# Side chain swaps in a nanobody against a Haloarcula output domain

The surface covered by this nanobody ran from a loop near the target's N-terminus, across a helix, to a stretch of loops and short helical turns. The target was a halobacterial output domain-containing protein from Haloarcula. All structures and outcomes here were computed, and none was checked by experiment.

Target sequence: MNRKSTRTRSGERSVSATVVSAVADYKGVNEFALDRALYNVIDPDALDNLFKQSRGVVRFDYLDCIVAVNQDGVVTVSSEGDCG

Starting nanobody: QVQLVESGGGLVQAGDSLRLSCAASGRTFSRYDMGWFRQALGKEREFVAVINWNGRFTYYTDSVKGRFTISRDNAKNTVYLQMNSLKPEDTAVYYCARIGGYIDDIRNIAKYVDYWGQGTQVTVSS

Co-folded model of the target and the binder:
Amino acid sequence: MNRKSTRTRSGERSVSATVVSAVADYKGVNEFALDRALYNVIDPDALDNLFKQSRGVVRFDYLDCIVAVNQDGVVTVSSEGDCG
Amino acid sequence: QVQLVESGGGLVQAGDSLRLSCAASGRTFSRYDMGWFRQALGKEREFVAVINWNGRFTYYTDSVKGRFTISRDNAKNTVYLQMNSLKPEDTAVYYCARIGGYIDDIRNIAKYVDYWGQGTQVTVSS
Repeated sequence: MNRKSTRTRSGERSVSATVVSAVADYKGVNEFALDRALYNVIDPDALDNLFKQSRGVVRFDYLDCIVAVNQDGVVTVSSEGDCG
Repeated sequence: QVQLVESGGGLVQAGDSLRLSCAASGRTFSRYDMGWFRQALGKEREFVAVINWNGRFTYYTDSVKGRFTISRDNAKNTVYLQMNSLKPEDTAVYYCARIGGYIDDIRNIAKYVDYWGQGTQVTVSS
């Protein structure tokens, strides 16, 4: 059974920054030394501006984790095995 | 809309310690990564240290590792730089910075700064 961690975007912090912090926390690693930048996986600006008035969820792989983001900036990180 | 005010700079002798403080305005301080940069006369502004929003992770330029410590107090909206074993080459204007974006490469961290402080001078004489 895979572990799951949830983090909500708050204040003026971008969704992309929330994703990076959430994954780093889930993996227990220094977010400043992550071995693969989010930009190489998904467009951070597109992610930050995706949900204007619509509802939905975007799921993508990042650092061998499954990341899900919804319209409220709720970020869920879960394992596909090697995520942490 | 956000102001960063540095203090604690001054003239000291080699081997001395100094503690810089940076007071941030606004209620969102605890949501942002914060950093210190410095600029020596005639040189480009260079990265010194960064601390993430909750204080869990730090990163330092090689020349200050083991001598400088970045920390933060989110209740006081303040970030600190403790500078020990100061050397003449540490002489510079030190700037507090708020990181407004996602850092994809620490070597380019200055690109992600959205607010800079005014700077505080640190001068280390031999």

Residues are numbered sequentially along each chain, without an antibody numbering scheme. Each mutant was built on the best design so far, called the parent, and compared with it. Swaps always refer to the nanobody.

## CDR1 and CDR2 along the target's loops

F57I, in CDR2, was predicted to weaken binding. The nanobody's Phe57 had rested against target Val29 and Asn30, and with isoleucine there the complex could not be placed reliably. A shorter, branched side chain may have been unable to cover the same surface. Phe57 stayed.

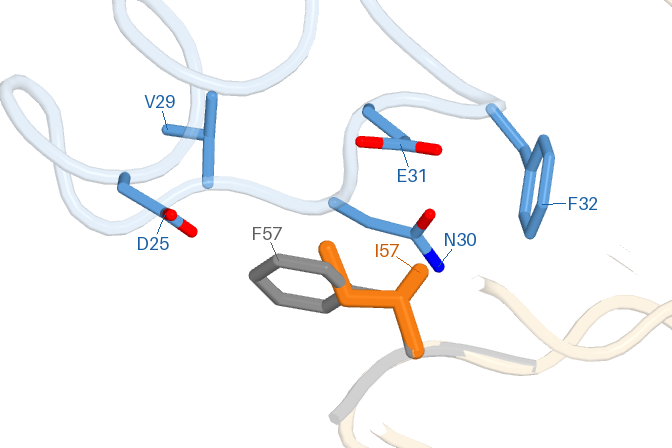
F57I laid onto the parent's pose near target Val29 and Asn30, with the old side chain gray, the new one orange and target residues blue, as in every close-up. The close-ups each come from a single predicted structure, whose polar contacts are dashed; a bond that most other predictions lack is treated as absent in the text.

With R31D in CDR1, predicted binding was improved. Arg31 had only leaned on target Ser10. Asp31 kept that contact, added a hydrogen bond to the serine, and bonded through its own backbone to target Arg13. A short, negative side chain plausibly suited this arginine-rich segment better than another arginine. Elsewhere, the nanobody's Asn52 gained a hydrogen bond to target Glu31, although its Tyr32 stopped packing against target Glu12 and its Asp114 came near that like charge. This mutant became the parent.

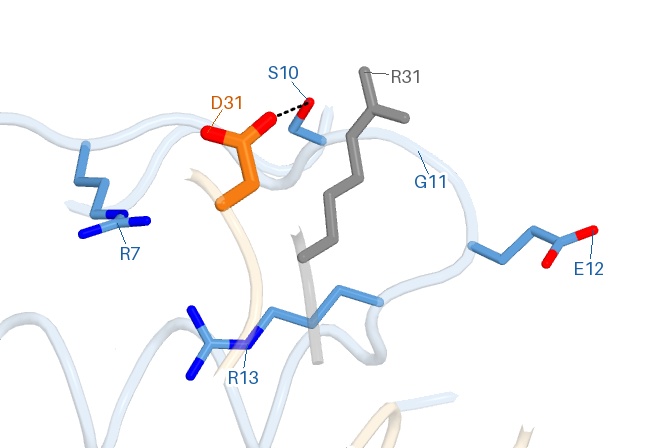
R31D beside target Ser10, Gly11, Glu12 and Arg13.

N52S left predicted binding essentially unchanged. In CDR2, Asn52 had touched target Glu31 and Phe32 and hydrogen bonded to the glutamate, whereas serine kept only the Phe32 contact. The bond apparently contributed little, as often happens when water can serve as an alternative partner. The parent kept Asn52.

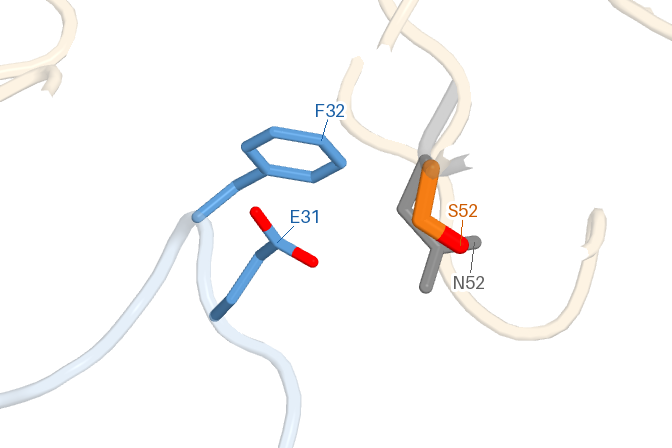
N52S next to target Glu31 and Phe32.

The mutant Y32K+R98K+Y102T ranked far worse and gave no trustworthy pose. In CDR1, Tyr32 had bonded to the backbone of target Glu12 and lain against Arg13. In CDR3, Arg98 had formed a salt bridge with Glu12, and Tyr102 had covered target Ser16, Ala17, Val20, Leu38 and Pro44. Threonine was probably too small for that largely nonpolar patch, but either lysine could also have contributed. None of the swaps was kept.

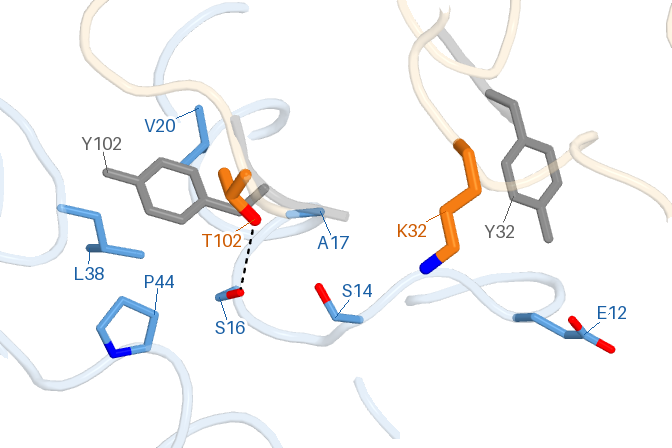
Y102T and Y32K with target Glu12, Ala17, Val20, Leu38 and Pro44.

I51F was expected to reduce affinity and was dropped. Ile51 of CDR2 had only grazed target Phe32, so contacts did little to explain why the mutant's placement became uncertain. This position usually faces into the nanobody's core, where a ring might have disturbed the base of the loop.

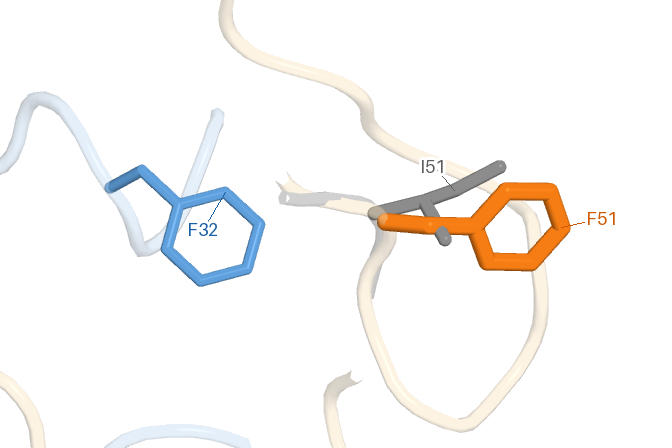
I51F near target Phe32.

Predicted binding was sharply reduced by Y32Q+N54V+R56S, and no dependable complex emerged. Besides replacing the Tyr32 ring beside target Glu12 and Arg13, the mutant changed the CDR2 residues holding target Asp25: Asn54 by a hydrogen bond, and Arg56 by a salt bridge and a bond to its backbone. Valine has no side chain donor and serine no charge, which offered a possible reason, though the swaps were not separated. The parent stood.

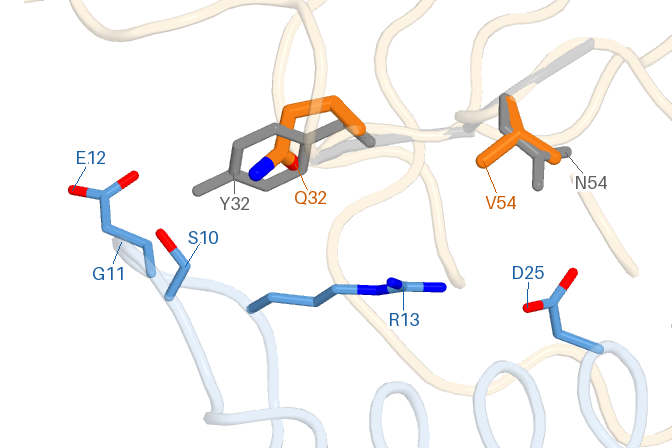
Y32Q and N54V laid onto the parent's pose, with target Glu12, Arg13 and Asp25.

W53V+Y59I+G101Y was predicted to bind much worse, with its position on the target unresolved. In CDR2, Trp53 had lain against target Arg7 and Asp25, and Tyr59 against Phe32. Gly101 in CDR3 had just brushed target Ser14 and Ala17. Lost aromatic surface or crowding from the new tyrosine could each have been responsible, and the set was discarded.

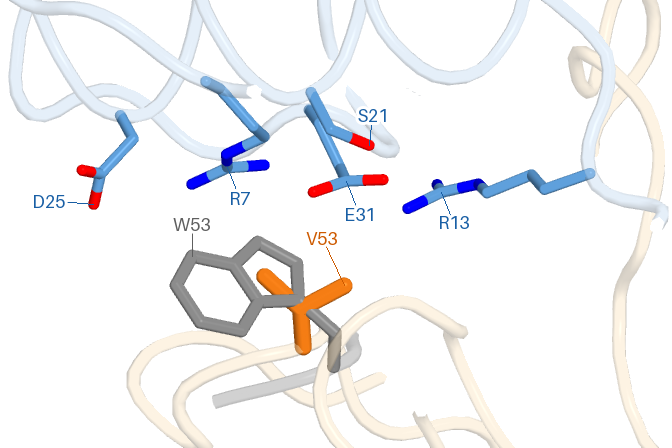
W53V among target Arg7, Arg13, Ser21, Asp25 and Glu31.

## The CDR2 strand beside target Asn30 to Ala33

F57N+T58V+Y59W was predicted to strengthen binding. Phe57 had lain along target Gly28, Val29 and Asn30, while Asn57 sat against Asn30, Glu31 and Phe32 and hydrogen bonded to the Glu31 backbone. Val58 preserved the threonine's main chain bond to target Asn30, and the larger ring of Trp59 reached target Ala33 as well as Phe32.

CDR1 adjusted too. Thr28 picked up packing and a hydrogen bond with target Glu12, Asp31 shifted its packing from Ser10 to Gly11, Tyr32 lost its bond to the Glu12 backbone, and Asp33 left target Phe32. This comparison alone could not divide the credit, and all three swaps entered the parent.

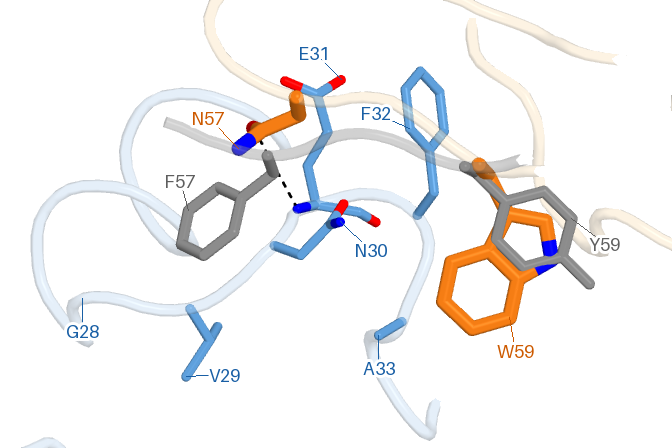
F57N and Y59W along target Gly28 to Ala33.

N57F, which restored the original residue, ranked worse. The ring returned to target Gly28, Val29 and Asn30, giving up the bond to the Glu31 backbone and the contact with Phe32. CDR1 also slipped back, with Thr28 releasing target Glu12. This isolated a benefit of Asn57 alongside Val58 and Trp59, probably because its amide could pair with the target's main chain, which neither phenylalanine nor isoleucine could do. Asn57 was retained.

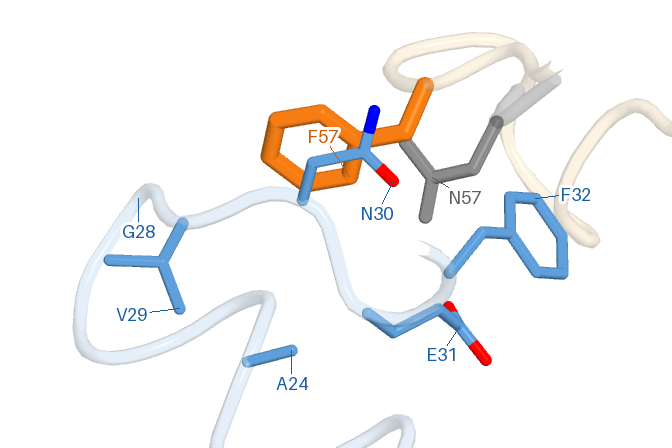
N57F with target Gly28, Val29, Asn30, Glu31 and Phe32.

## CDR3 and the patch around target Val20

Y32P+Y102V+I103L was expected to reduce affinity greatly and was not adopted. Tyr32 had packed and hydrogen bonded with target Glu12, but proline made no lasting contact, and neighbouring Thr28 and Asp31 lost bonds to that residue too. Val102 touched only target Ser16, abandoning the tyrosine's contacts with Ala17, Val20, Leu38, Pro44 and the Tyr39 backbone. Leu103 met target Phe32 just as isoleucine had. The contacts pointed toward positions 32 and 102 without distinguishing between them.

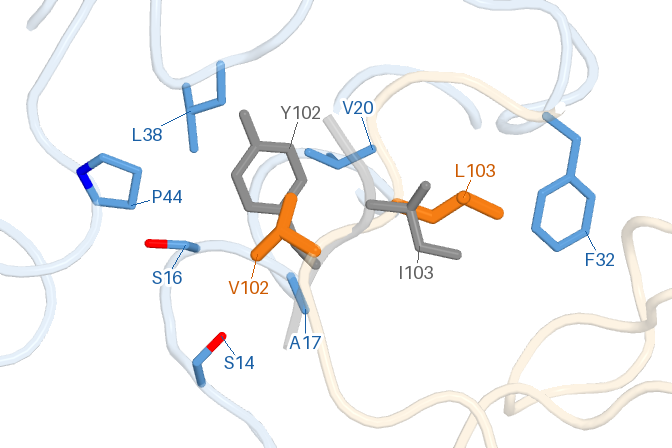
Y102V and I103L with target Ser16, Val20, Phe32, Leu38 and Pro44.

For Y102L alone, predicted binding was about the same. Leucine still covered target Ala17, Val20, Leu38 and Pro44, though it lost Ser16 and the hydrogen bond to the Tyr39 backbone. Some polar contacts from CDR1 to target Glu12 and Arg13 also disappeared. In this parent, nonpolar reach at position 102 seemed to matter more than the hydroxyl or the ring itself. With nothing gained, Tyr102 remained.

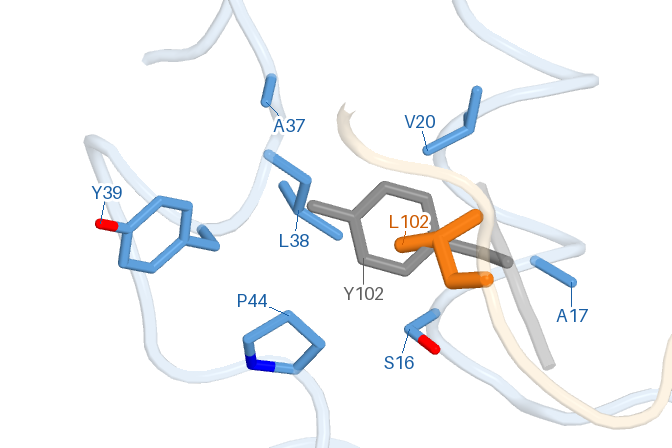
Y102L against target Ala17, Val20, Leu38 and Pro44.

## Around target Phe32

The conservative swap I51L was predicted to bind worse. Leucine, like isoleucine, made only glancing contact with target Phe32. Farther away, the nanobody's Thr28 lost its hydrogen bond to target Glu12, and its Asp33 lost a salt bridge with Arg13. Together with I51F, this suggested that the shape of Ile51 helped position the loops, and it stayed in place.

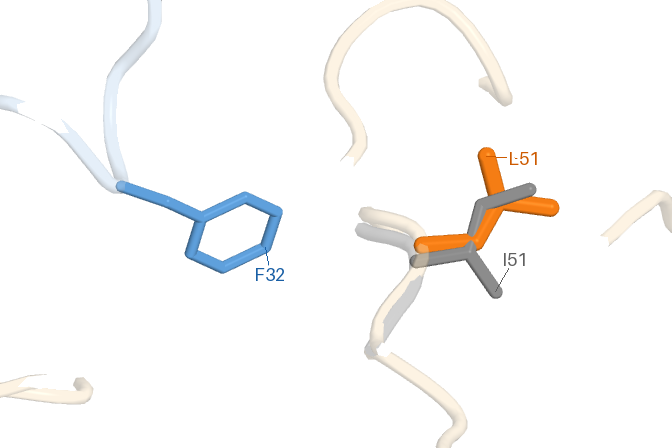
I51L beside target Phe32.

D31R+N57R+V58T ranked much worse and could not be placed with confidence. It removed Asp31, which had fitted against target Gly11 and Glu12 and bonded to Glu12 and Arg13. It also put a long, charged residue where Asn57 had met the target's Glu31 backbone. Threonine at 58 had previously made the same main chain bond as valine, so the arginines were the likelier causes. The parent was kept.

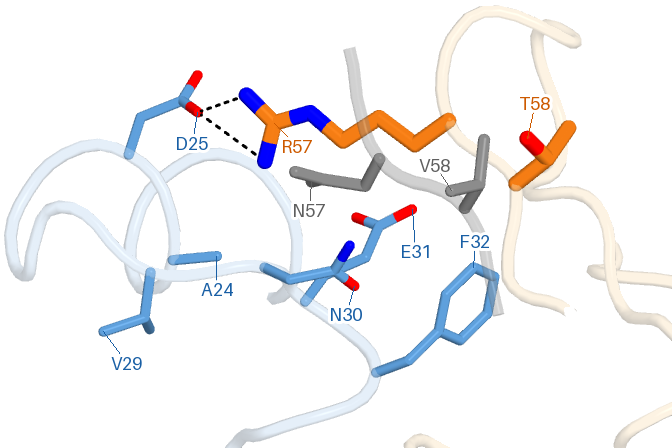
N57R and V58T near target Val29, Asn30, Glu31 and Phe32.

A large drop in predicted binding followed T28L+W59V+I103P, which yielded no reliable pose. Leucine lacked the hydroxyl that Thr28 could offer target Glu12, valine was much smaller than the Trp59 ring over target Phe32 and Ala33, and proline constrained CDR3 where Ile103 had touched Phe32. Any of these might have mattered, and none was carried forward.

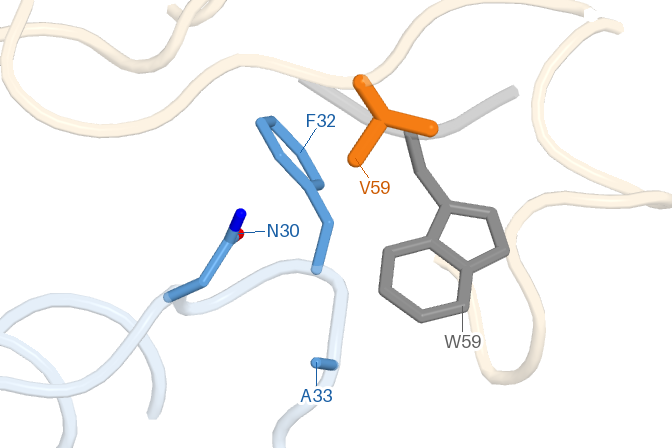
W59V with target Asn30, Phe32 and Ala33.

V50T by itself was predicted to weaken binding severely, leaving the complex poorly defined. Val50, at the start of CDR2, had packed against target Phe32. Threonine has nearly the same shape but carries a hydroxyl in place of a methyl group, so the likely cost was burying a polar group against the ring. Val50 was kept.

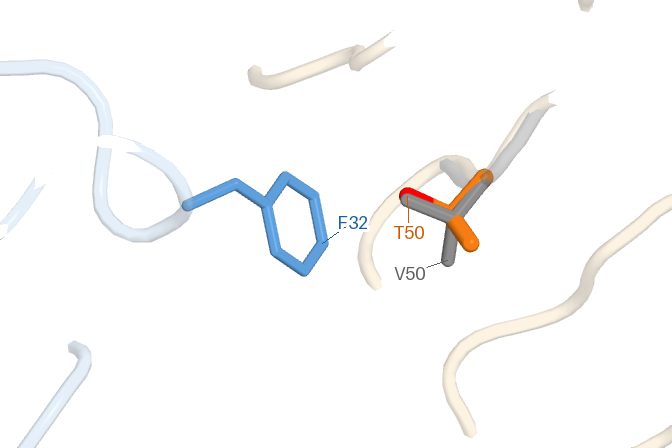
V50T laid onto the parent's pose beside target Phe32.

## CDR3 beside target Ala37 to Tyr39

D104G was expected to enhance affinity substantially. Asp104 had rested on target Tyr39, while glycine only skimmed target Val20, Leu34, Arg36, Ala37 and Tyr62. The larger changes involved its neighbours. The nanobody's Ile103 formed a backbone-to-backbone hydrogen bond with target Leu38 and packed against Tyr39, and Tyr102 moved off target Ser16, Ala17 and Leu38 to reach Phe32. Removing a charged side chain and freeing the backbone probably let CDR3 settle into a closer fit. This mutant became the parent.

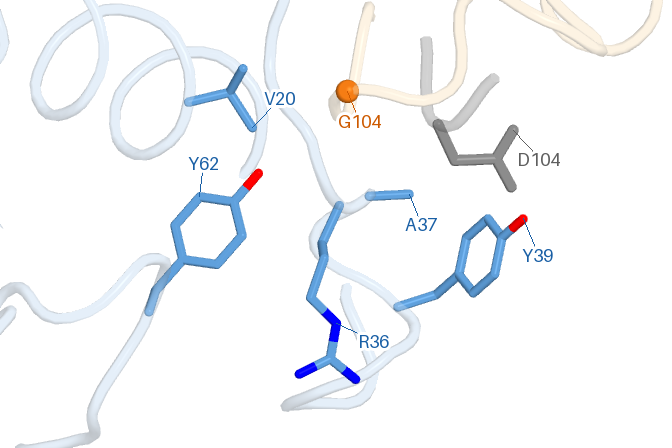
D104G among target Val20, Arg36, Ala37, Tyr39 and Tyr62.

With Y102Q+D105S+I106M, predicted binding was greatly reduced and no credible pose remained. Tyr102 had spanned target Val20 and Phe32, Asp105 had touched Ala37 and both packed and hydrogen bonded with Tyr39, and Ile106 had pressed on Phe32. Polar glutamine looked poorly suited to its site, but the shorter serine and more flexible methionine could have shared the blame. The swaps were not kept.

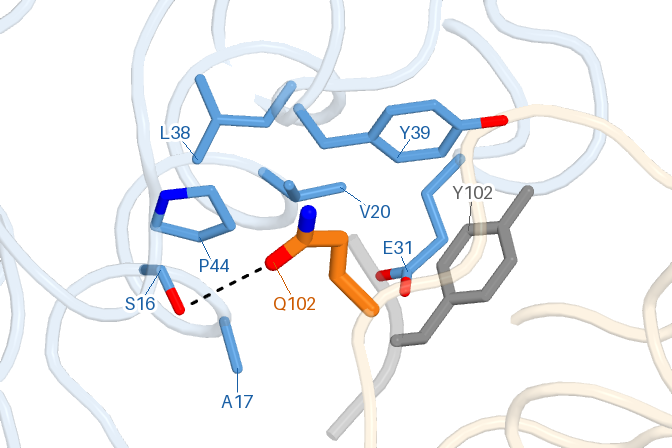
Y102Q with target Ala17, Val20, Leu38, Tyr39 and Pro44.

## What the predictions favored on this target

The best design carried R31D+F57N+T58V+Y59W+D104G. It ranked far better than the starting nanobody, and its interface was modelled with confidence.

Final nanobody: QVQLVESGGGLVQAGDSLRLSCAASGRTFSDYDMGWFRQALGKEREFVAVINWNGRNVWYTDSVKGRFTISRDNAKNTVYLQMNSLKPEDTAVYYCARIGGYIGDIRNIAKYVDYWGQGTQVTVSS

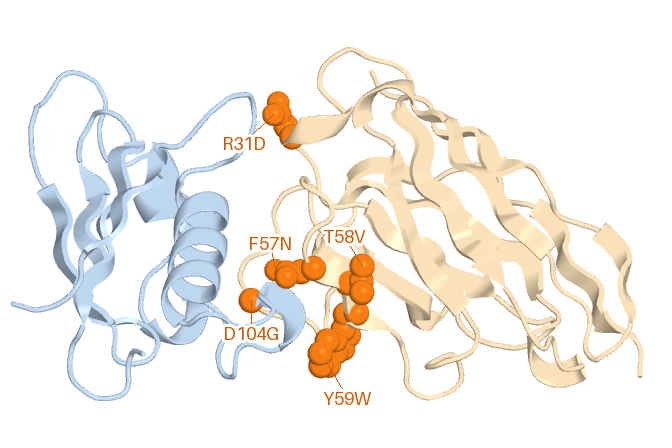
The final complex, with the target pale blue, the nanobody pale orange and side chains that differ from the start as orange spheres.

The predictions favored a largely nonpolar enclosure for target Phe32, built from the nanobody's Val50, Trp59, Tyr102 and Ile106. Val50 had the clearest individual support. Position 102 appeared to need a sizeable hydrophobic side chain reaching target Val20, with leucine matching tyrosine in the one parent where they were compared alone.

Around that centre, the models favored close approaches to the target's main chain. Asn57 bonded to the backbone of target Glu31, and glycine at 104 accompanied the pairing of Ile103 with target Leu38, with Asp105 holding Tyr39 alongside. At the target's Ser10 to Arg13 loop, aspartate was preferred to arginine at nanobody position 31, while Thr28 and Tyr32 supplied hydrogen bonds to target Glu12. The bond from Asn52 seemed dispensable.

The choices to avoid, on these predictions, were a hydroxyl at nanobody position 50, leucine or phenylalanine in place of Ile51, the hydrophobic residues tried at 57, and aspartate at 104. Small or polar residues at 102 and replacements of Tyr32 also accompanied large losses, but only in combined mutants, so their individual effects remained uncertain.